# Nanobody design against ferrous iron transport protein A

The target is ferrous iron transport protein A from Eubacteriales.

Target sequence: MLKLNECAIGGRYVVDSVQVDEGITRRLEALGVNEGTPVNILNKKGSGSVIIKVRGTRLALGKRLSDGITVREEHGV

Starting nanobody, numbered sequentially: QVQLQESGGGLVQAGGSLRLSCAASGSILSKSTVGWYRQAPGKEREQVAGIGRTGFKGYADSVKGRFTISRDNDTVYLQMNSLKPEDTAVYYCAAYASFYSDGERGKRYWGQGTQVTVSS

Here is the predicted structure of the unmutated complex.
């Protein structure tokens, strides 16, 4: 299992779990980020932030969020 | 046995361009997520560009707008324009193992690297 901040730039992954507080989890779900969501990695910042593309939208996820989201490679489905 | 080989490195003056190539035995690069990484002396290896199986591309901030990753069948390229002395590093390509190959899940296959030196 990979954390979001361990993903390769240019790669495509599927969200496996979101292990942050419930309020933040609900906000991510409202933005379309939940278990089973495919995401593409656009960029990774030196700060630990990860820029993803999900359902056509760009999202910048800070280090705390990127550390709390685990993904798997899309090949498994 | 997967073997990746980088080529195209060399010495170039600031503002110049180089094109790196990455080739592999077999057809691994045409169906893999492939990344270009670099490591300067005394620094950690960092990813500068990546290209997914469907052609999706991403770049690090330090090279965005100057570097372009591309794939033509089983060869992956990194076009490096407007080179700066800070781009001096050994450049590596890497391919990610397919998820359905469980024994190699999450494993990256690396090339031996090609030196890029940008002089002012």
């Amino acid at each position: 299992m990979l954390k979001l901040n361990e993903c390769a730039i240019g790669g495509r992954y599927v969200v496996d779990s979101v292990q942050v507080d419930e309020g933040i989890t609900r906000r991510l779900e409202a933005l379309g980020v939940n278990e089973g969501t495919p995401v593409n990695i656009l960029n990774k910042k030196g700060s630990g932030s990860v820029i993803i593309k999900v359902r056509g939208t760009r999202l910048a996820l800070g280090k705390r969020l990127s550390d709390g989201i685990t993904v798997r490679e899309e090949h498994g489905v | 046995q997967v073997q990746l080989q980088e080529s195209g490195g060399g010495l170039v003056q600031a503002g110049g361009s180089l094109r790196l190539s990455c080739a592999a035995s077999g057809s691994i690069l045409s169906k893999s997520t492939v990344g270009w990484y670099r490591q300067a002396p005394g620094k950690e290896r960092e990813q500068v560009a990546g290209i997914g199986r469907t052609g999706f591309k991403g770049y690090a901030d330090s090279v965005k707008g100057r570097f372009t990753i591309s794939r033509d069948n089983d060869t992956v390229y990194l076009q490096m324009n407007s080179l700066k002395p800070e781009d001096t590093a050994v450049y590596y390509c890497a391919a990610y193992a397919s998820f359905y190959s469980d024994g190699e899940r999450g494993k990256r296959y690396w090339g031996q690297g090609t030196q890029v030196t940008v002089s002012s």

Every structure and binding outcome here is a computed prediction, not a measurement.

## 1. G50P/F99L

Binder G50, in CDR2, grazes target I9 and G10, while F99, in CDR3, makes no lasting contact. Predicted binding is far weaker than for the starting design. No reliable pose emerges, perhaps because proline crowds the target or distorts CDR2, though neither substitution is isolated.

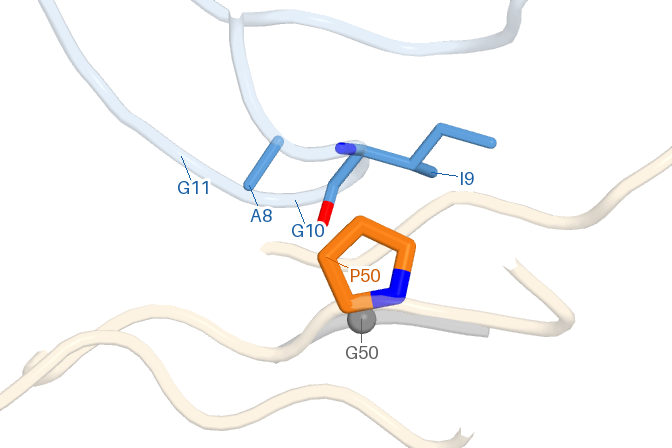
G50P overlaid on the earlier pose near target I9 and G10, with the old residue gray, the new orange and the target blue. These views use one predicted model apiece and draw its polar contacts as dashes; the text counts only contacts that most of the models share.

## 2. E104Y

Binder E104, in CDR3, has no persistent target contact. With tyrosine, predicted binding is essentially unchanged. The ring finds no partner either, and the starting design remains the running best.

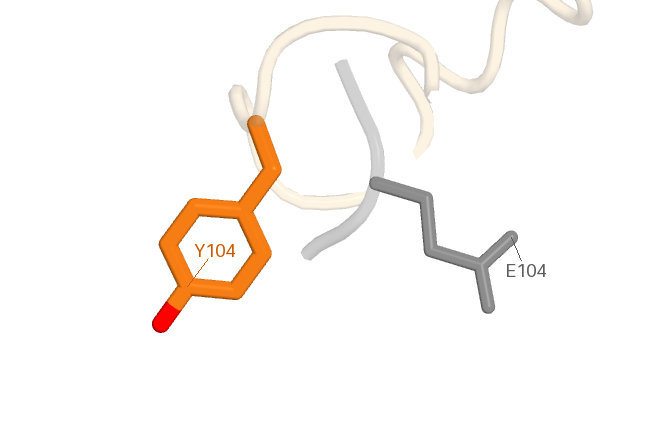
E104Y, with no target residue close enough to draw.

## 3. Y100R

Binder Y100, also in CDR3, does not engage the target consistently. This candidate is predicted to bind about as well. Arginine likewise stays unengaged, so its charge probably matters little.

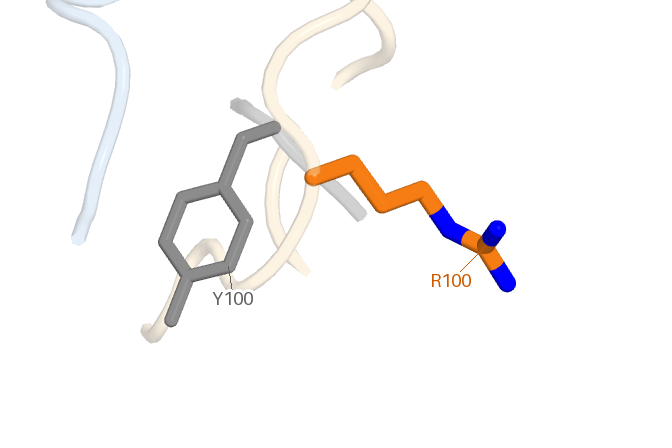
Y100R, with no target residue within drawing range.

## 4. T33V/G50R

Binder T33, in CDR1, brushes target G10 and G11, and G50 lies against target I9 and G10. The modelled interface deteriorates sharply. The pose becomes uncertain; arginine may not fit where glycine sat, although valine could contribute.

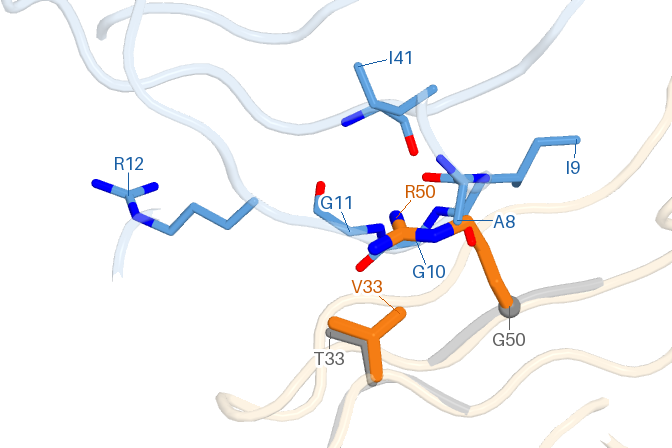
T33V/G50R overlaid on the earlier pose near target I9, G10 and G11.

## 5. F56A/F99Y

Binder F56, in CDR2, rests on target G10, N40, I41, L42 and K53, whereas F99 has no steady partner. This candidate is predicted to bind much worse. It has no dependable pose, plausibly from losing the ring's broad contact, though both positions change together.

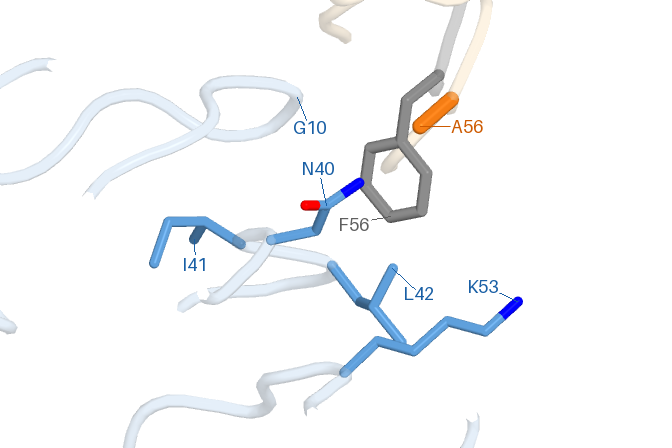
F56A beside target G10, N40, L42 and K53.

## 6. T54D

Binder T54, in CDR2, makes no stable contact. With aspartate, predicted binding is stronger, and this candidate becomes the running best. D54 hydrogen-bonds to target N40, apparently outweighing the loss of binder Q47's packing on target A8 and binder F56's on target I41.

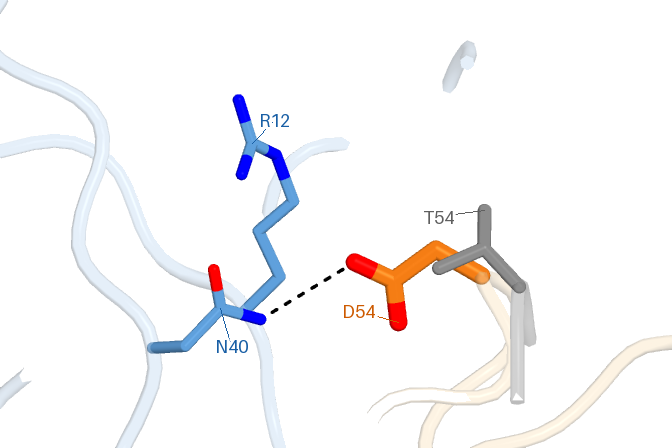
T54D beside target R12 and N40.

## 7. D54W/F56L

Binder D54 bonds to target N40, and F56 covers target G10, N40, L42 and K53. The candidate is far inferior by the score. No pose is well supported. Losing either the carboxylate or the flat ring could be responsible.

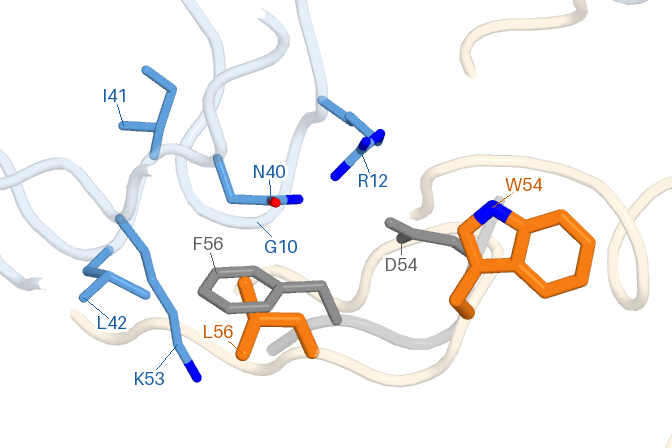
D54W/F56L near target R12, N40, L42 and K53.

## 8. I51V/D54E

Binder I51, in CDR2, skims target I9 and G10, while D54 holds target N40. Predicted binding is much weaker. V51 keeps the light contacts and binder F56 regains target I41, but E54 loses the hydrogen bond and approaches target E74. Repulsion between these acids is a likely cause, though valine is not tested alone.

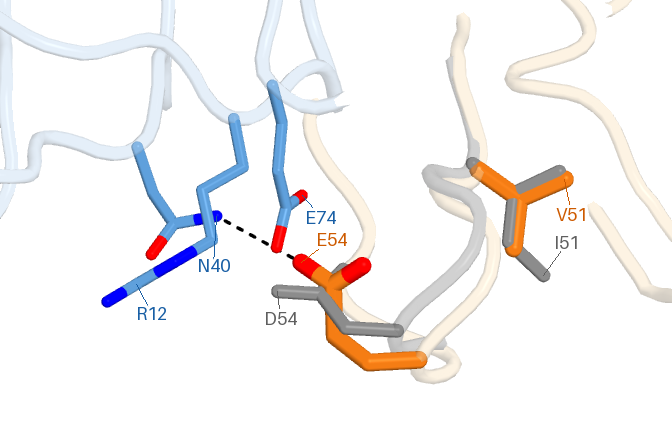
I51V/D54E near target R12, N40 and E74.

## 9. Y96D

Binder Y96, in CDR3, leans on target A8. The modelled interface improves, so Y96D joins T54D in the running best. D96 only grazes target A8, and the contacts do not explain the gain.

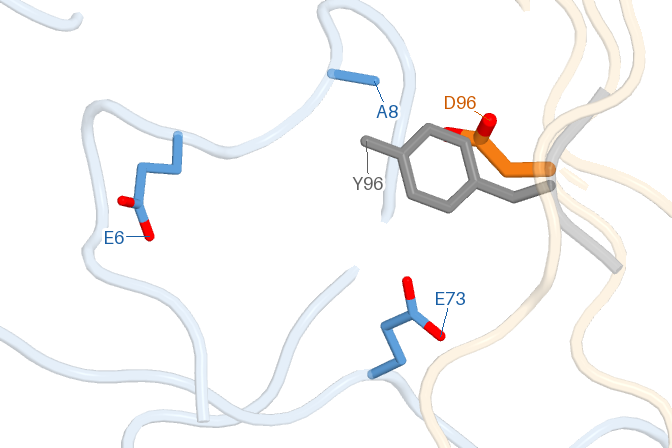
Y96D near target E6, A8 and E73.

## 10. F56Y/G58N

Binder F56 spans target G10, N40, L42 and K53; G58, also in CDR2, lightly meets target I9, G10, I41 and L42. The pair is predicted to bind worse.

Both new residues hydrogen-bond to target L42's backbone. Y56 packs against target G10 and L42, and N58 against target N43. However, the pose shifts: despite new contacts elsewhere, binder G52, R53 and D54 lose their hydrogen bonds to target G10, E74 and N40, respectively. The new bonds seem not to repay that loss.

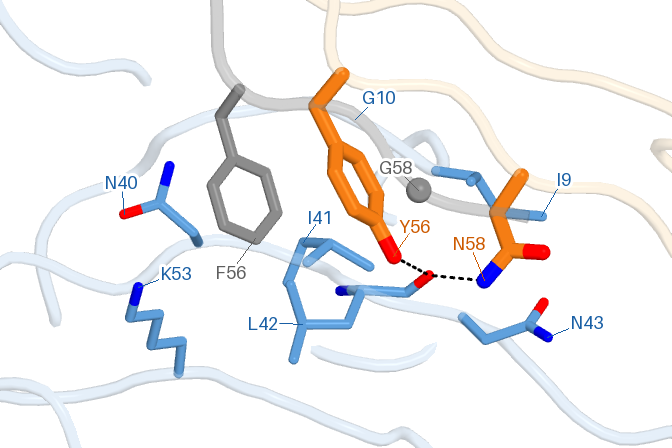
F56Y/G58N near target G10, N40, L42 and N43.

## 11. G58H

Binder G58 sits lightly against target I9, G10, I41 and L42. With histidine, predicted binding becomes far weaker. No convincing pose remains, suggesting that this close approach leaves too little room for a ring.

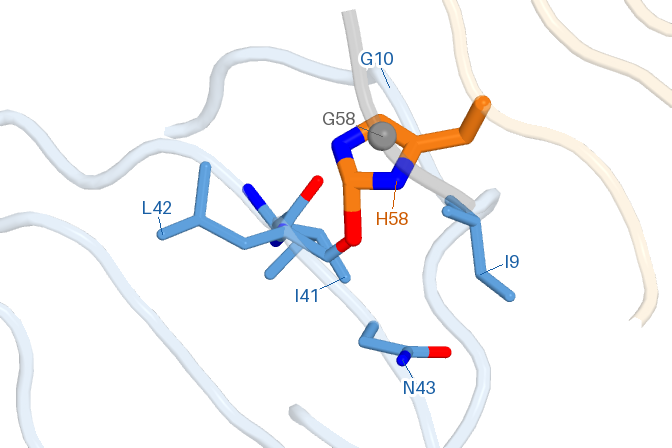
G58H near target I9, G10, I41 and L42.

## 12. G50R/S98D

Binder G50 grazes target I9 and G10, and S98, in CDR3, brushes target E73, E74 and H75. The modelled interface deteriorates severely. The placement is again unreliable with arginine at 50, although aspartate beside the target's glutamates may also hurt.

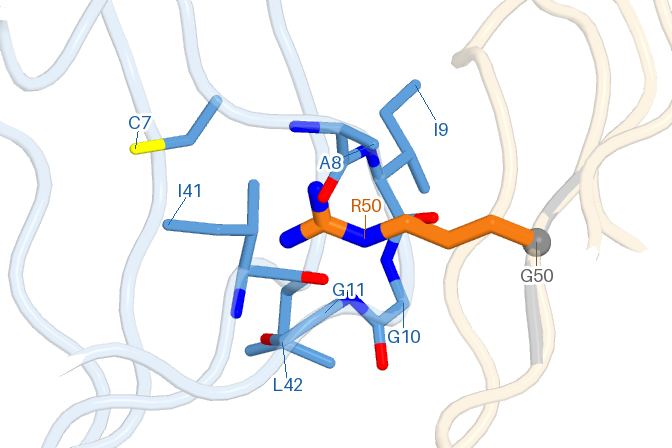
G50R overlaid on the earlier pose near target A8, I9 and G10.

## 13. F56S

Binder F56 lies across target G10, N40, L42 and K53. Serine alone gives a candidate predicted to bind far worse. S56 hydrogen-bonds to target N40 but loses the packing, implying that one polar bond cannot replace the ring's surface.

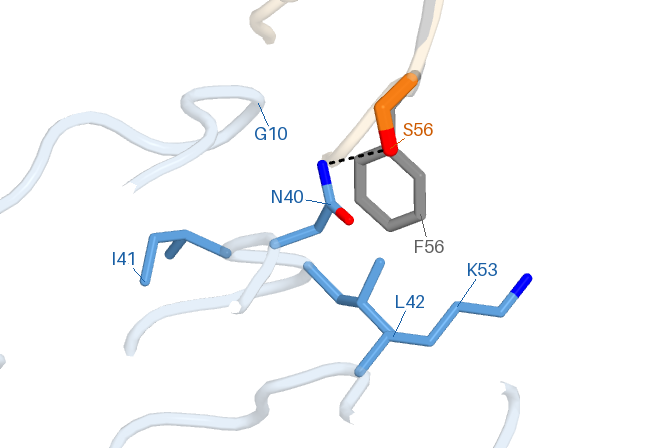
F56S beside target G10, N40, L42 and K53.

## 14. E104Y

Binder E104 still lacks a regular partner in the running best, T54D/Y96D. Predicted binding stays about level, and the substitution is not kept. Y104 now rests on target L2, but this contact seems to add little.

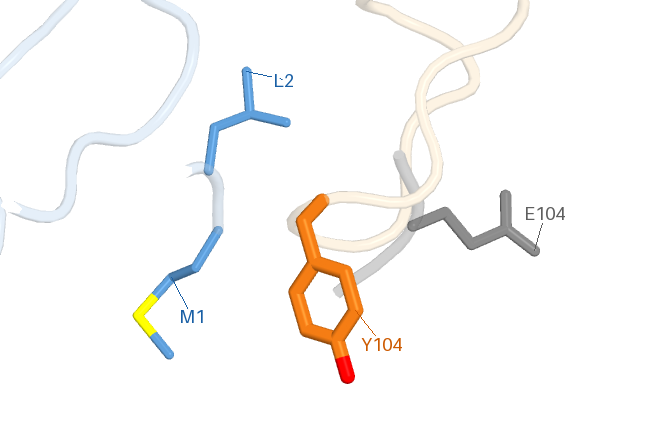
E104Y near target M1 and L2, with the old binder overlaid on the new pose.

## 15. Y100R

Binder Y100 now just reaches target H75. The modelled interface is neither clearly better nor worse, so tyrosine stays. R100 makes no lasting contact, while binder T33 settles against target G11. Position 100 appears peripheral.

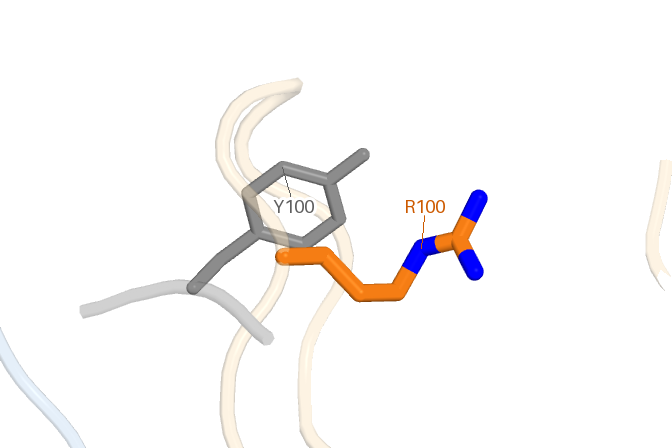
Y100R, with no target residue near enough to show.

## 16. E104Y/G106P

In the binder's CDR3, E104 is unengaged and G106 skims target E73. This candidate is predicted to bind better and becomes the running best.

Y104 packs against target M1, and P106 brushes target L2. Elsewhere, binder R53 forms a salt bridge with target E73, binder D54 meets target R12, and binder T33 rests on target G11. Since E104Y alone changes little, proline seems to matter, perhaps by stiffening the loop. Whether it needs the tyrosine is untested.

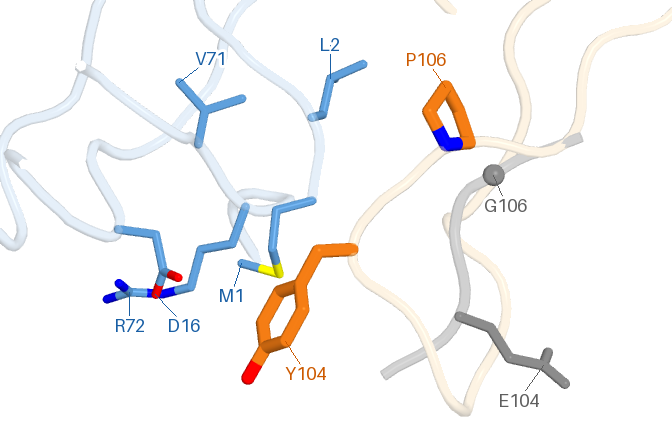
E104Y/G106P near target M1, L2 and R72, with the old binder overlaid on the new pose.

## 17. G50F

Binder G50 still lies close to target I9 and G10. Phenylalanine makes predicted binding much weaker. The model finds no trustworthy pose, and this lone substitution supports the inference that position 50 has little room.

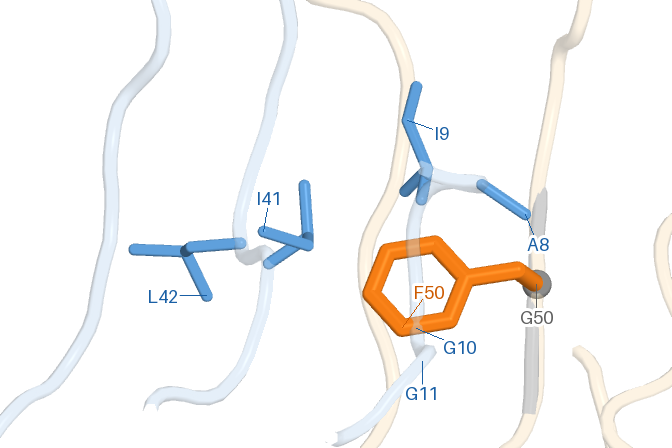
G50F overlaid on the earlier pose near target A8, I9 and G10.

## 18. G50S/G58W

Both binder glycines skim target I9 and G10, and G58 also reaches target I41 and L42. By the score, this candidate is greatly inferior.

S50 hydrogen-bonds to target I9's backbone, and W58 packs against target I9 and G10. The pose moves, adding CDR3 contacts but breaking binder G52's backbone bond to target G10, along with binder T33's and D54's packing on target G11 and R12. The added bulk probably displaces CDR2, though the substitutions' effects cannot be separated.

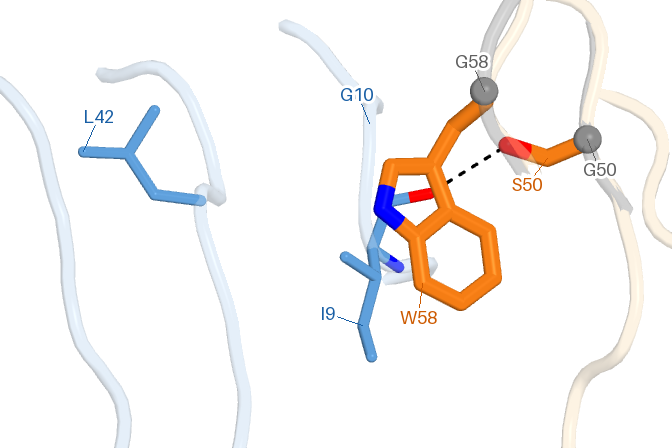
G50S/G58W near target I9, G10 and L42, with the old binder overlaid on the new pose.

## The final design

The best overall is candidate 16, carrying T54D/Y96D/E104Y/G106P. It is predicted to bind far better than the start, with a confidently modelled interface.

Final sequence: QVQLQESGGGLVQAGGSLRLSCAASGSILSKSTVGWYRQAPGKEREQVAGIGRDGFKGYADSVKGRFTISRDNDTVYLQMNSLKPEDTAVYYCAADASFYSDGYRPKRYWGQGTQVTVSS

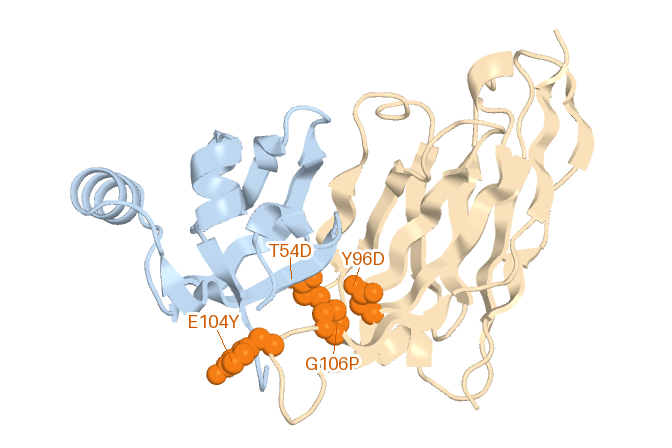
The final complex, with the target pale blue, the binder pale orange and the changed side chains as orange spheres.

## What this target wants

The predictions favor a binder whose CDR2 lies close against target I9–G10 and N40–L42. Binder G52 and Y59 make backbone hydrogen bonds to target G10 and L42, and glycines at binder 50 and 58 appear to allow that approach. Phenylalanine at 56 supplies broad packing, while a short acid at 54 bonds to target N40 and meets target R12.

Around this core, binder T33 rests on target G11 and framework Q47 bonds to target I9's backbone. Framework D61 bonds to target N43 and pairs with target K45, and binder R53 pairs with target E73. These contacts are modelled, but none is tested in isolation.

In CDR3, the predictions favor aspartate over tyrosine at 96, and Y104 together with P106. In the final model, binder Y104 covers target M1, and binder F99 packs against target L2, Y13, R72 and E73. Position 100 accepts tyrosine or arginine.

The predictions argue against side chains at 50 or 58, a smaller residue at 56 and, less certainly, a longer one at 54. New contacts that pull CDR2 off target G10 are also disfavored.